An exposed strand edge poses a double problem for a binder: its backbone needs hydrogen-bond partners in the proper register, while the nonpolar side chains around it need cover from water. This site on a bacterial YgiT-type zinc finger domain-containing protein offered such an edge beside a hydrophobic loop, and the binder was a nanobody.

Target sequence: MTCFICKGNLEQSTTTYMTDYNGCYIIIKNVPCTKCTQCGEEYLNGVTLEKIEKILGKFKSILTEIAIVDFDKAA

Starting nanobody: ELQLVESGGGLVQAGGSLTVSCAASGRIEGLYLMAWSRQAPGKERELVAGIDRNGNTYYADTVKGRFTISRDNAKNTLYLQMNSLKPEDTAMYYCAAVFRLGGQPRILIAYWGQGTQVTVSG

Structure prediction before any mutation:
Amino acid sequence: MTCFICKGNLEQSTTTYMTDYNGCYIIIKNVPCTKCTQCGEEYLNGVTLEKIEKILGKFKSILTEIAIVDFDKAA
Amino acid sequence: ELQLVESGGGLVQAGGSLTVSCAASGRIEGLYLMAWSRQAPGKERELVAGIDRNGNTYYADTVKGRFTISRDNAKNTLYLQMNSLKPEDTAMYYCAAVFRLGGQPRILIAYWGQGTQVTVSG
């Protein structure tokens, strides 16, 4: 599989997704991706993105702080 | 939220021409690039051609001068015009759309279509 950006090789990996959502820092660990070994770009598919969005939706009413969740255990 | 549907594949004689299309439906905001990849039997999927949001194009060396990628923004449709086709071009052709995930400088989202078969005989 070839990277769309640099044309390098992609390998199976995981990444950490972090965002500021409703004033809360949410960290999702162990998100599956493919990572370019040449340029470091990390590719998620649409299914993974949908699950991230579901996980983020669980924090709509949280007033503060930081939440650290595992991609596989949060859903 | 994004669907990609390829069409236009078929059987063609060596030296012939064929255009494949990819209709994109759904949310296209944040689109970074679109591309065509292909997979021949027993081979890995290879990037064939790409076009970014500024219109800059990329072509694999194996197709340069024979293939042309283009996009119709009004119809949200990606095209690949294939000329001087060879039996080696026989493959399933896949459309891809790539988005930069907001707030994530190293993370991209790739959506793929189901593919359209191109078979070059002779």

All structures and outcomes here were computed, and none was tested in the laboratory. Numbering runs sequentially along each chain and follows no antibody scheme.

At the start, binder Arg106, Leu108 and Ala110 in CDR3 paired backbone to backbone with target Glu42 and Leu44. Binder Leu33, Ala35, Leu47, Ala96, Val98 and Trp112 surrounded target Phe4. Each variant was made from, and compared with, the best design so far, called the incumbent.

## Variant 1

Ala96 to Ile, Pro105 to Lys, Arg106 to Ala and Ala110 to Met greatly reduced predicted binding. No reliable complex emerged. The original alanines had met target Phe4 and Leu44, so crowding by larger side chains was possible, but no single mutation could be blamed.

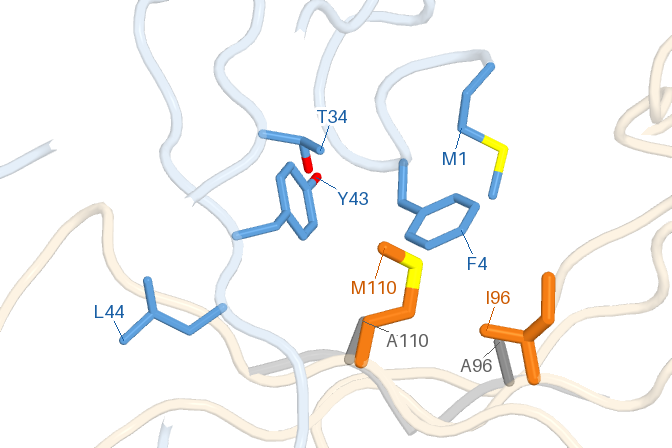
Binder Ala110 to Met and Ala96 to Ile with target Phe4, Tyr43 and Leu44, with old side chains gray, new ones orange and target residues blue. Here and below, any dashes link polar atoms that lie close in one sampled model; the text goes by what most predictions agree on, which may be fewer bonds.

## Variant 2

Tyr32 to Leu, Arg106 to Asn, Ile107 to Gly and Tyr111 to Leu reduced predicted binding. Binder position 32 left target Ile5, 106 lost its hydrogen bond to Glu42, 107 no longer covered Leu44, and 111 only grazed Gly46. Binder Leu101 replaced Ile109 against Leu44, apparently too little compensation.

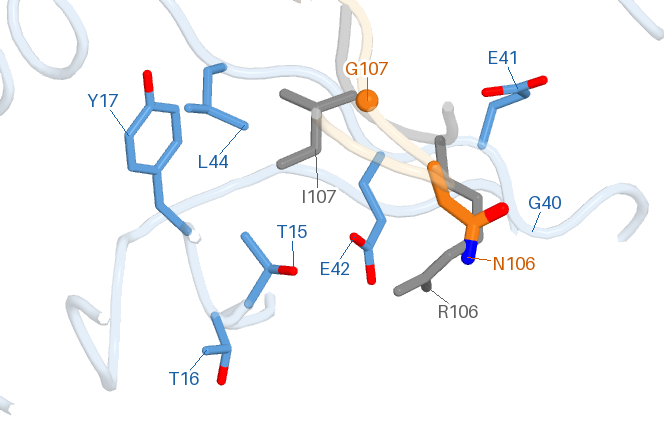
Binder Arg106 to Asn and Ile107 to Gly near target Glu42 and Leu44.

## Variant 3

Leu33 to Ile left predicted binding essentially unchanged. Both isomers lay against target Phe4, suggesting that branching mattered little here. The starting design remained the incumbent.

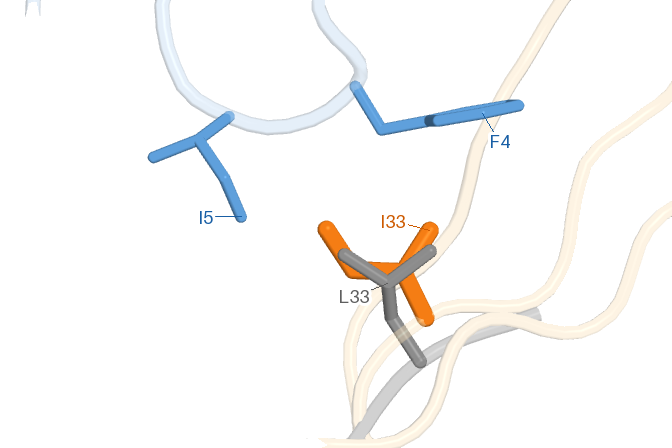
Binder Leu33 to Ile beside target Phe4 and Ile5.

## Variant 4

Ala110 to Glu improved predicted binding, and this variant became the incumbent. The glutamate kept the backbone hydrogen bond to target Leu44 and added contact with target Tyr43. Although charged at its tip, glutamate has methylene groups that can rest against an aromatic ring, and that extra reach probably helped.

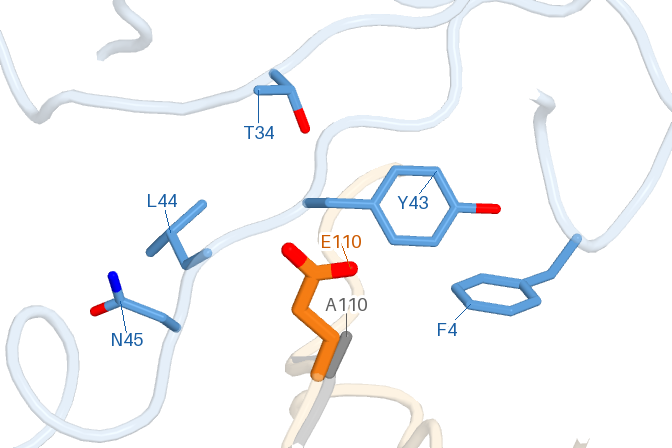
Binder Ala110 to Glu with target Tyr43, Leu44 and Asn45.

## Variant 5

With Arg106 to Gly, predicted binding was reduced. The backbone bond to target Glu42 survived, but binder Leu101 lost contact with target Leu49. Glycine widens the range of backbone angles and may have loosened this version of the loop.

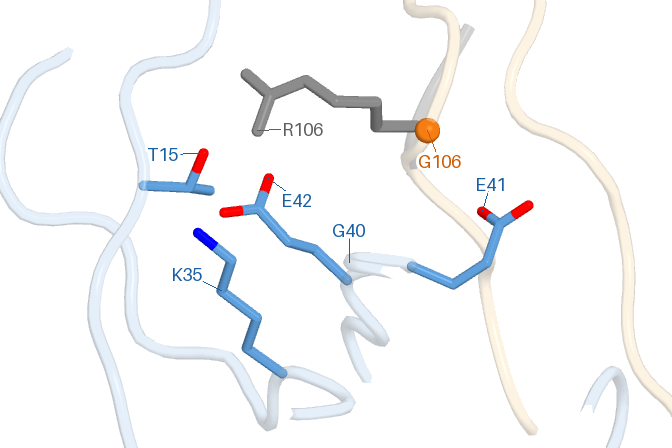
Binder Arg106 to Gly near target Glu41 and Glu42.

## Variant 6

Arg27 to Tyr, Leu101 to Ile, Arg106 to Pro and Tyr111 to Arg sharply reduced predicted binding. The nanobody could not be placed with confidence. Proline restricts the backbone and lacks an amide hydrogen, so it may have disturbed the pairing with target Glu42, though it was not tested alone.

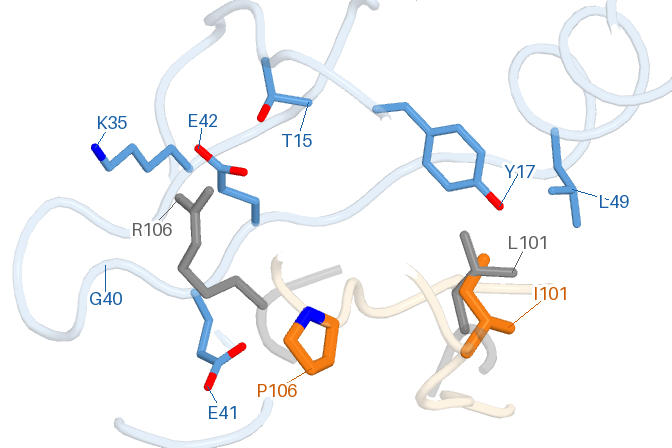
Binder Leu101 to Ile and Arg106 to Pro with target Tyr17, Glu42 and Leu49.

## Variant 7

After Ala35 to Leu, Arg106 to Tyr, Glu110 to Asp and Tyr111 to Asn, predicted binding was much reduced. The replaced residues had contacted target Phe4 and the stretch from Glu42 to Gly46. Both regions may have suffered, but without a dependable structure the cause stayed open.

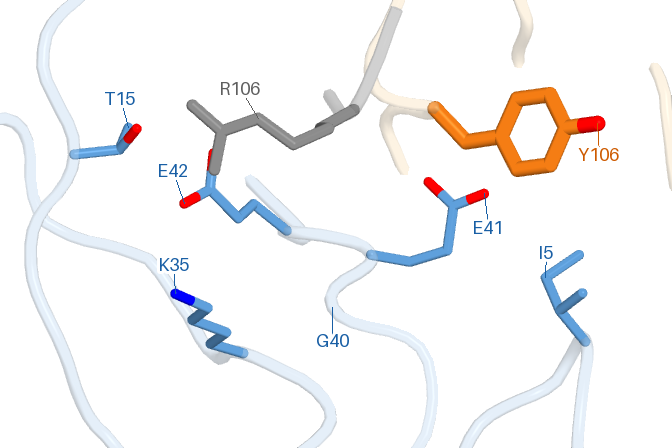
Binder Arg106 to Tyr, overlaid on the incumbent's pose, near target Glu41 and Glu42.

## Variant 8

Ile28 to Ser, Arg106 to Gly, Leu108 to Trp and Ile109 to His reduced predicted binding. Tryptophan kept leucine's contacts and added a hydrogen bond to target Glu41, and binder Gln104 and Glu110 also gained contacts. However, binder position 109 lost target Leu44, Leu101 lost target Leu49, and Arg100 lost its salt bridge to Glu41. These losses plausibly outweighed the gains.

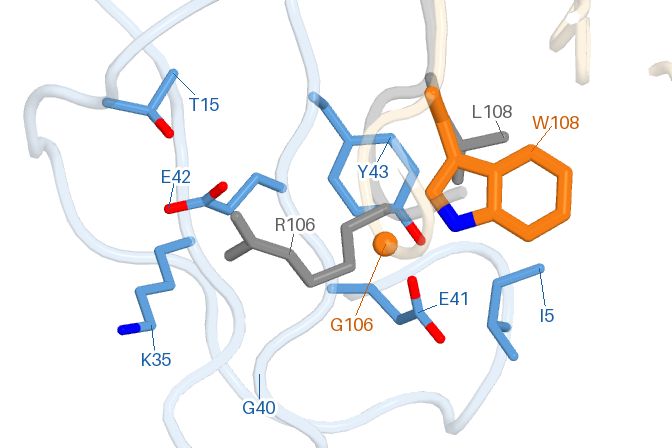
Binder Leu108 to Trp and Arg106 to Gly with target Ile5, Glu41, Glu42 and Tyr43.

## Variant 9

Together, Leu33 to Val, Asp52 to Thr, Gly102 to Pro and Glu110 to Asp reduced predicted binding. Aspartate preserved the contacts at 110, while positions 52 and 102 still had no lasting target contact. The shorter valine only brushed target Phe4, and binder Leu47 lost target Lys7, suggesting a looser hold on that loop.

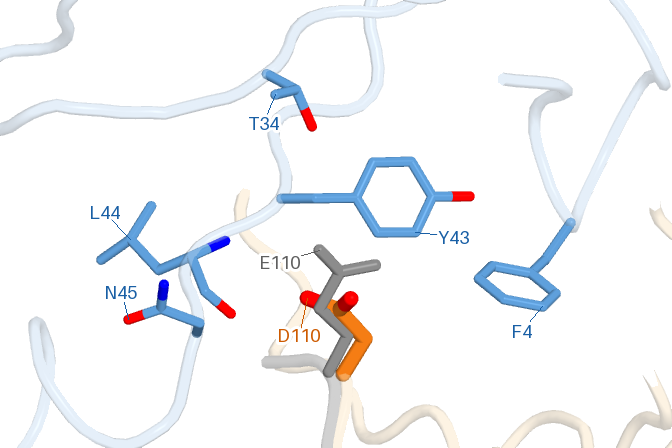
Binder Glu110 to Asp beside target Tyr43 and Leu44.

## Variant 10

Tyr32 to Gly, Tyr58 to Arg, Ala96 to Ile and Leu108 to Tyr greatly reduced predicted binding. Arg58 gained hydrogen bonds to the backbone of target Phe4 and Ile5, and positions 96 and 108 kept their partners. Yet binder residues 32, 47, 110 and 112 lost target Ile5, Lys7, Tyr43 and Phe4, respectively. The new bonds apparently could not replace that packing.

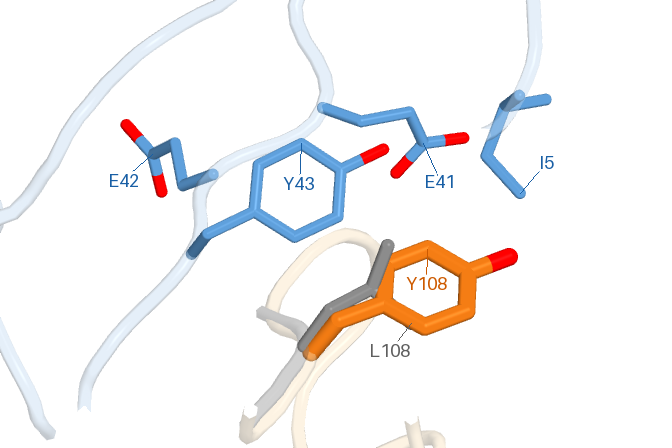
Binder Leu108 to Tyr among target Ile5, Glu41 and Tyr43.

## Variant 11

Leu33 to Gln, Tyr58 to Leu, Arg100 to Gly and Leu101 to Tyr left predicted binding far lower. No trustworthy arrangement was found. A polar amide beside target Phe4 and removal of the salt bridge to target Glu41 were possible contributors, neither of them isolated.

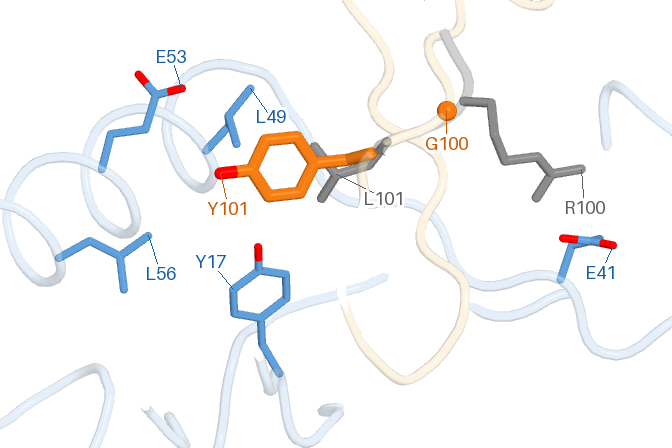
Binder Leu101 to Tyr and Arg100 to Gly with target Tyr17, Glu41 and Leu49.

## Variant 12

With Leu33 to Tyr, Leu101 to Ile, Gln104 to Arg and Ile107 to Pro, predicted binding was about unchanged, and the incumbent stayed. Tyr33 still met target Phe4, Arg104 paired with the backbone of target Met18, and Pro107 touched target Tyr17 as well as Leu44. Such gains may have balanced the loss of target Leu49 from position 101 and of the Glu42 hydrogen bond from 106.

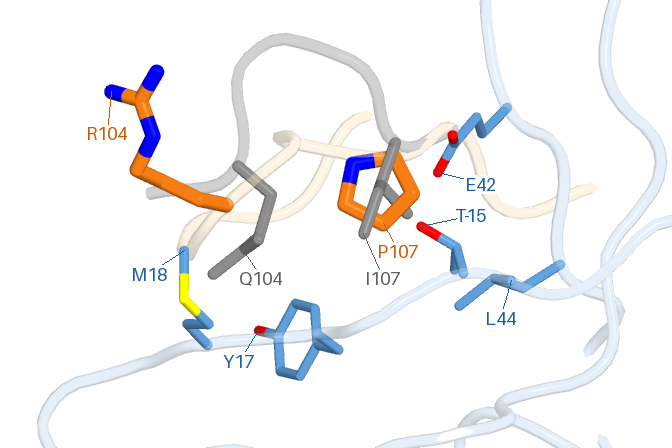
Binder Ile107 to Pro and Gln104 to Arg with target Tyr17, Met18 and Leu44.

## Variant 13

Leu101 to Asp, Gln104 to Asn, Arg106 to Gly and Leu108 to Trp improved predicted binding, and all four joined Glu110 in the incumbent. Asp101 gave up target Leu49 but hydrogen-bonded to target Tyr17, whose hydroxyl suits a carboxylate. Asn104 kept glutamine's contacts. Trp108, whose indole offers both a broad face and a donor, bonded to target Glu41, while the salt bridge from binder Arg100 disappeared. Binder Glu110 gained target Asn45 and a backbone bond to Gly46, and binder Glu44 bonded to the backbone of target Met1.

Gly106 and Trp108 had also appeared in variant 8, so their companions evidently mattered: perhaps the new Asp101, perhaps the retained Ile109.

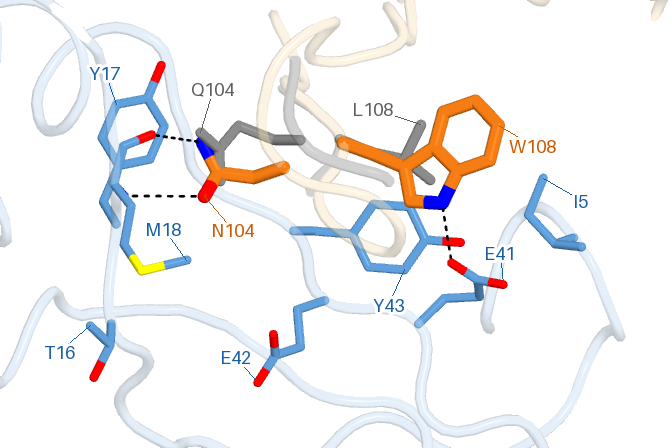
Binder Leu108 to Trp and Gln104 to Asn with target Tyr17, Met18, Glu41 and Tyr43.

## Variant 14

Ile107 to Tyr alone greatly reduced predicted binding. Isoleucine had rested on target Leu44, whereas tyrosine yielded no credible complex. Since compact proline had been tolerated in another setting, the large ring probably did not fit.

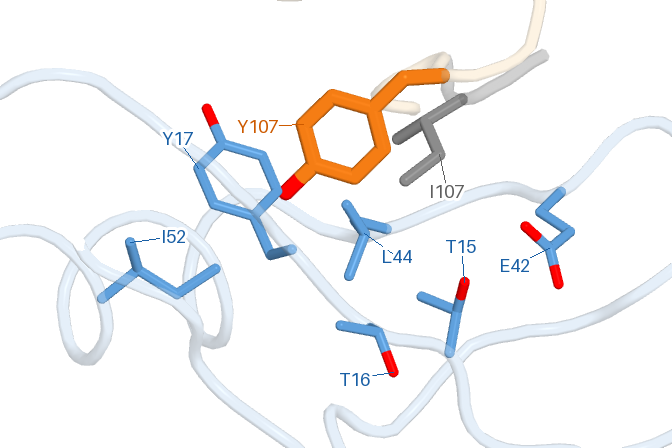
Binder Ile107 to Tyr, overlaid on the incumbent's pose, near target Tyr17 and Leu44.

## Variant 15

Leu33 to Tyr made no appreciable difference to predicted binding and was not kept. Contact with target Phe4 persisted. Binder Val98 and Trp112 gained target Tyr43 and Met1, respectively, while binder Glu44 lost its hydrogen bond, seemingly an even exchange.

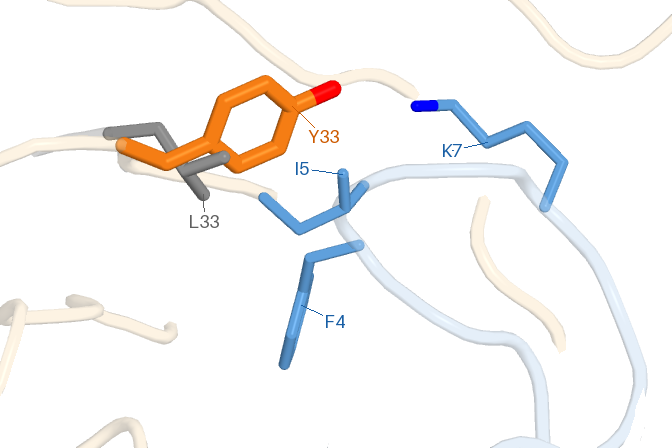
Binder Leu33 to Tyr beside target Phe4, Ile5 and Lys7.

## Variant 16

Asn104 to Gln, Gly106 to Asn, Trp108 to Leu and Glu110 to Ala strongly reduced predicted binding. Position 108 lost its hydrogen bond to target Glu41, position 110 lost target Tyr43, Asn45 and Gly46, and binder Asp101 no longer nestled against target Tyr17. The Arg100 salt bridge returned without rescuing the design. The result agreed with variant 4 on the value of Glu110, though the other mutations may have contributed.

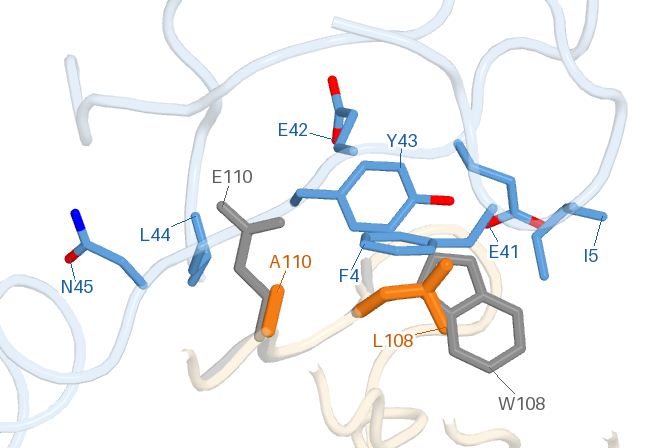
Binder Trp108 to Leu and Glu110 to Ala with target Glu41, Tyr43 and Asn45.

## What the predictions favored

Variant 13 was the best overall, with predicted binding greatly improved over the start and an interface modelled with moderate confidence.

Final nanobody: ELQLVESGGGLVQAGGSLTVSCAASGRIEGLYLMAWSRQAPGKERELVAGIDRNGNTYYADTVKGRFTISRDNAKNTLYLQMNSLKPEDTAMYYCAAVFRDGGNPGIWIEYWGQGTQVTVSG

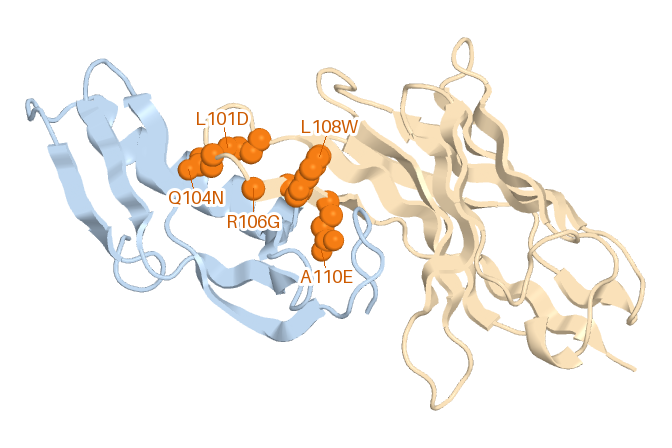
The final complex, with the target pale blue, the binder pale orange and side chains that differ from the start as orange spheres.

The predictions favored a CDR3 whose backbone at 106, 108 and 110 paired with target Glu42, Leu44 and Gly46. Glutamate at 110, reaching target Tyr43, was the only mutation shown to help alone. Asp101 and Asn104 by target Tyr17, Gly106, and Trp108 across target Ile5, Glu41 and Tyr43 were favored as a set.

They also favored nonpolar cover: isoleucines at binder 107 and 109 over target Leu44, and an intact pocket around target Phe4, where binder position 33 accepted Leu, Ile or Tyr. The clearest things to avoid were tyrosine at 107 and glycine at 106 on its own. Combined mutations argued more tentatively against proline at 106 and against uncovering target Phe4, Ile5 or Leu44.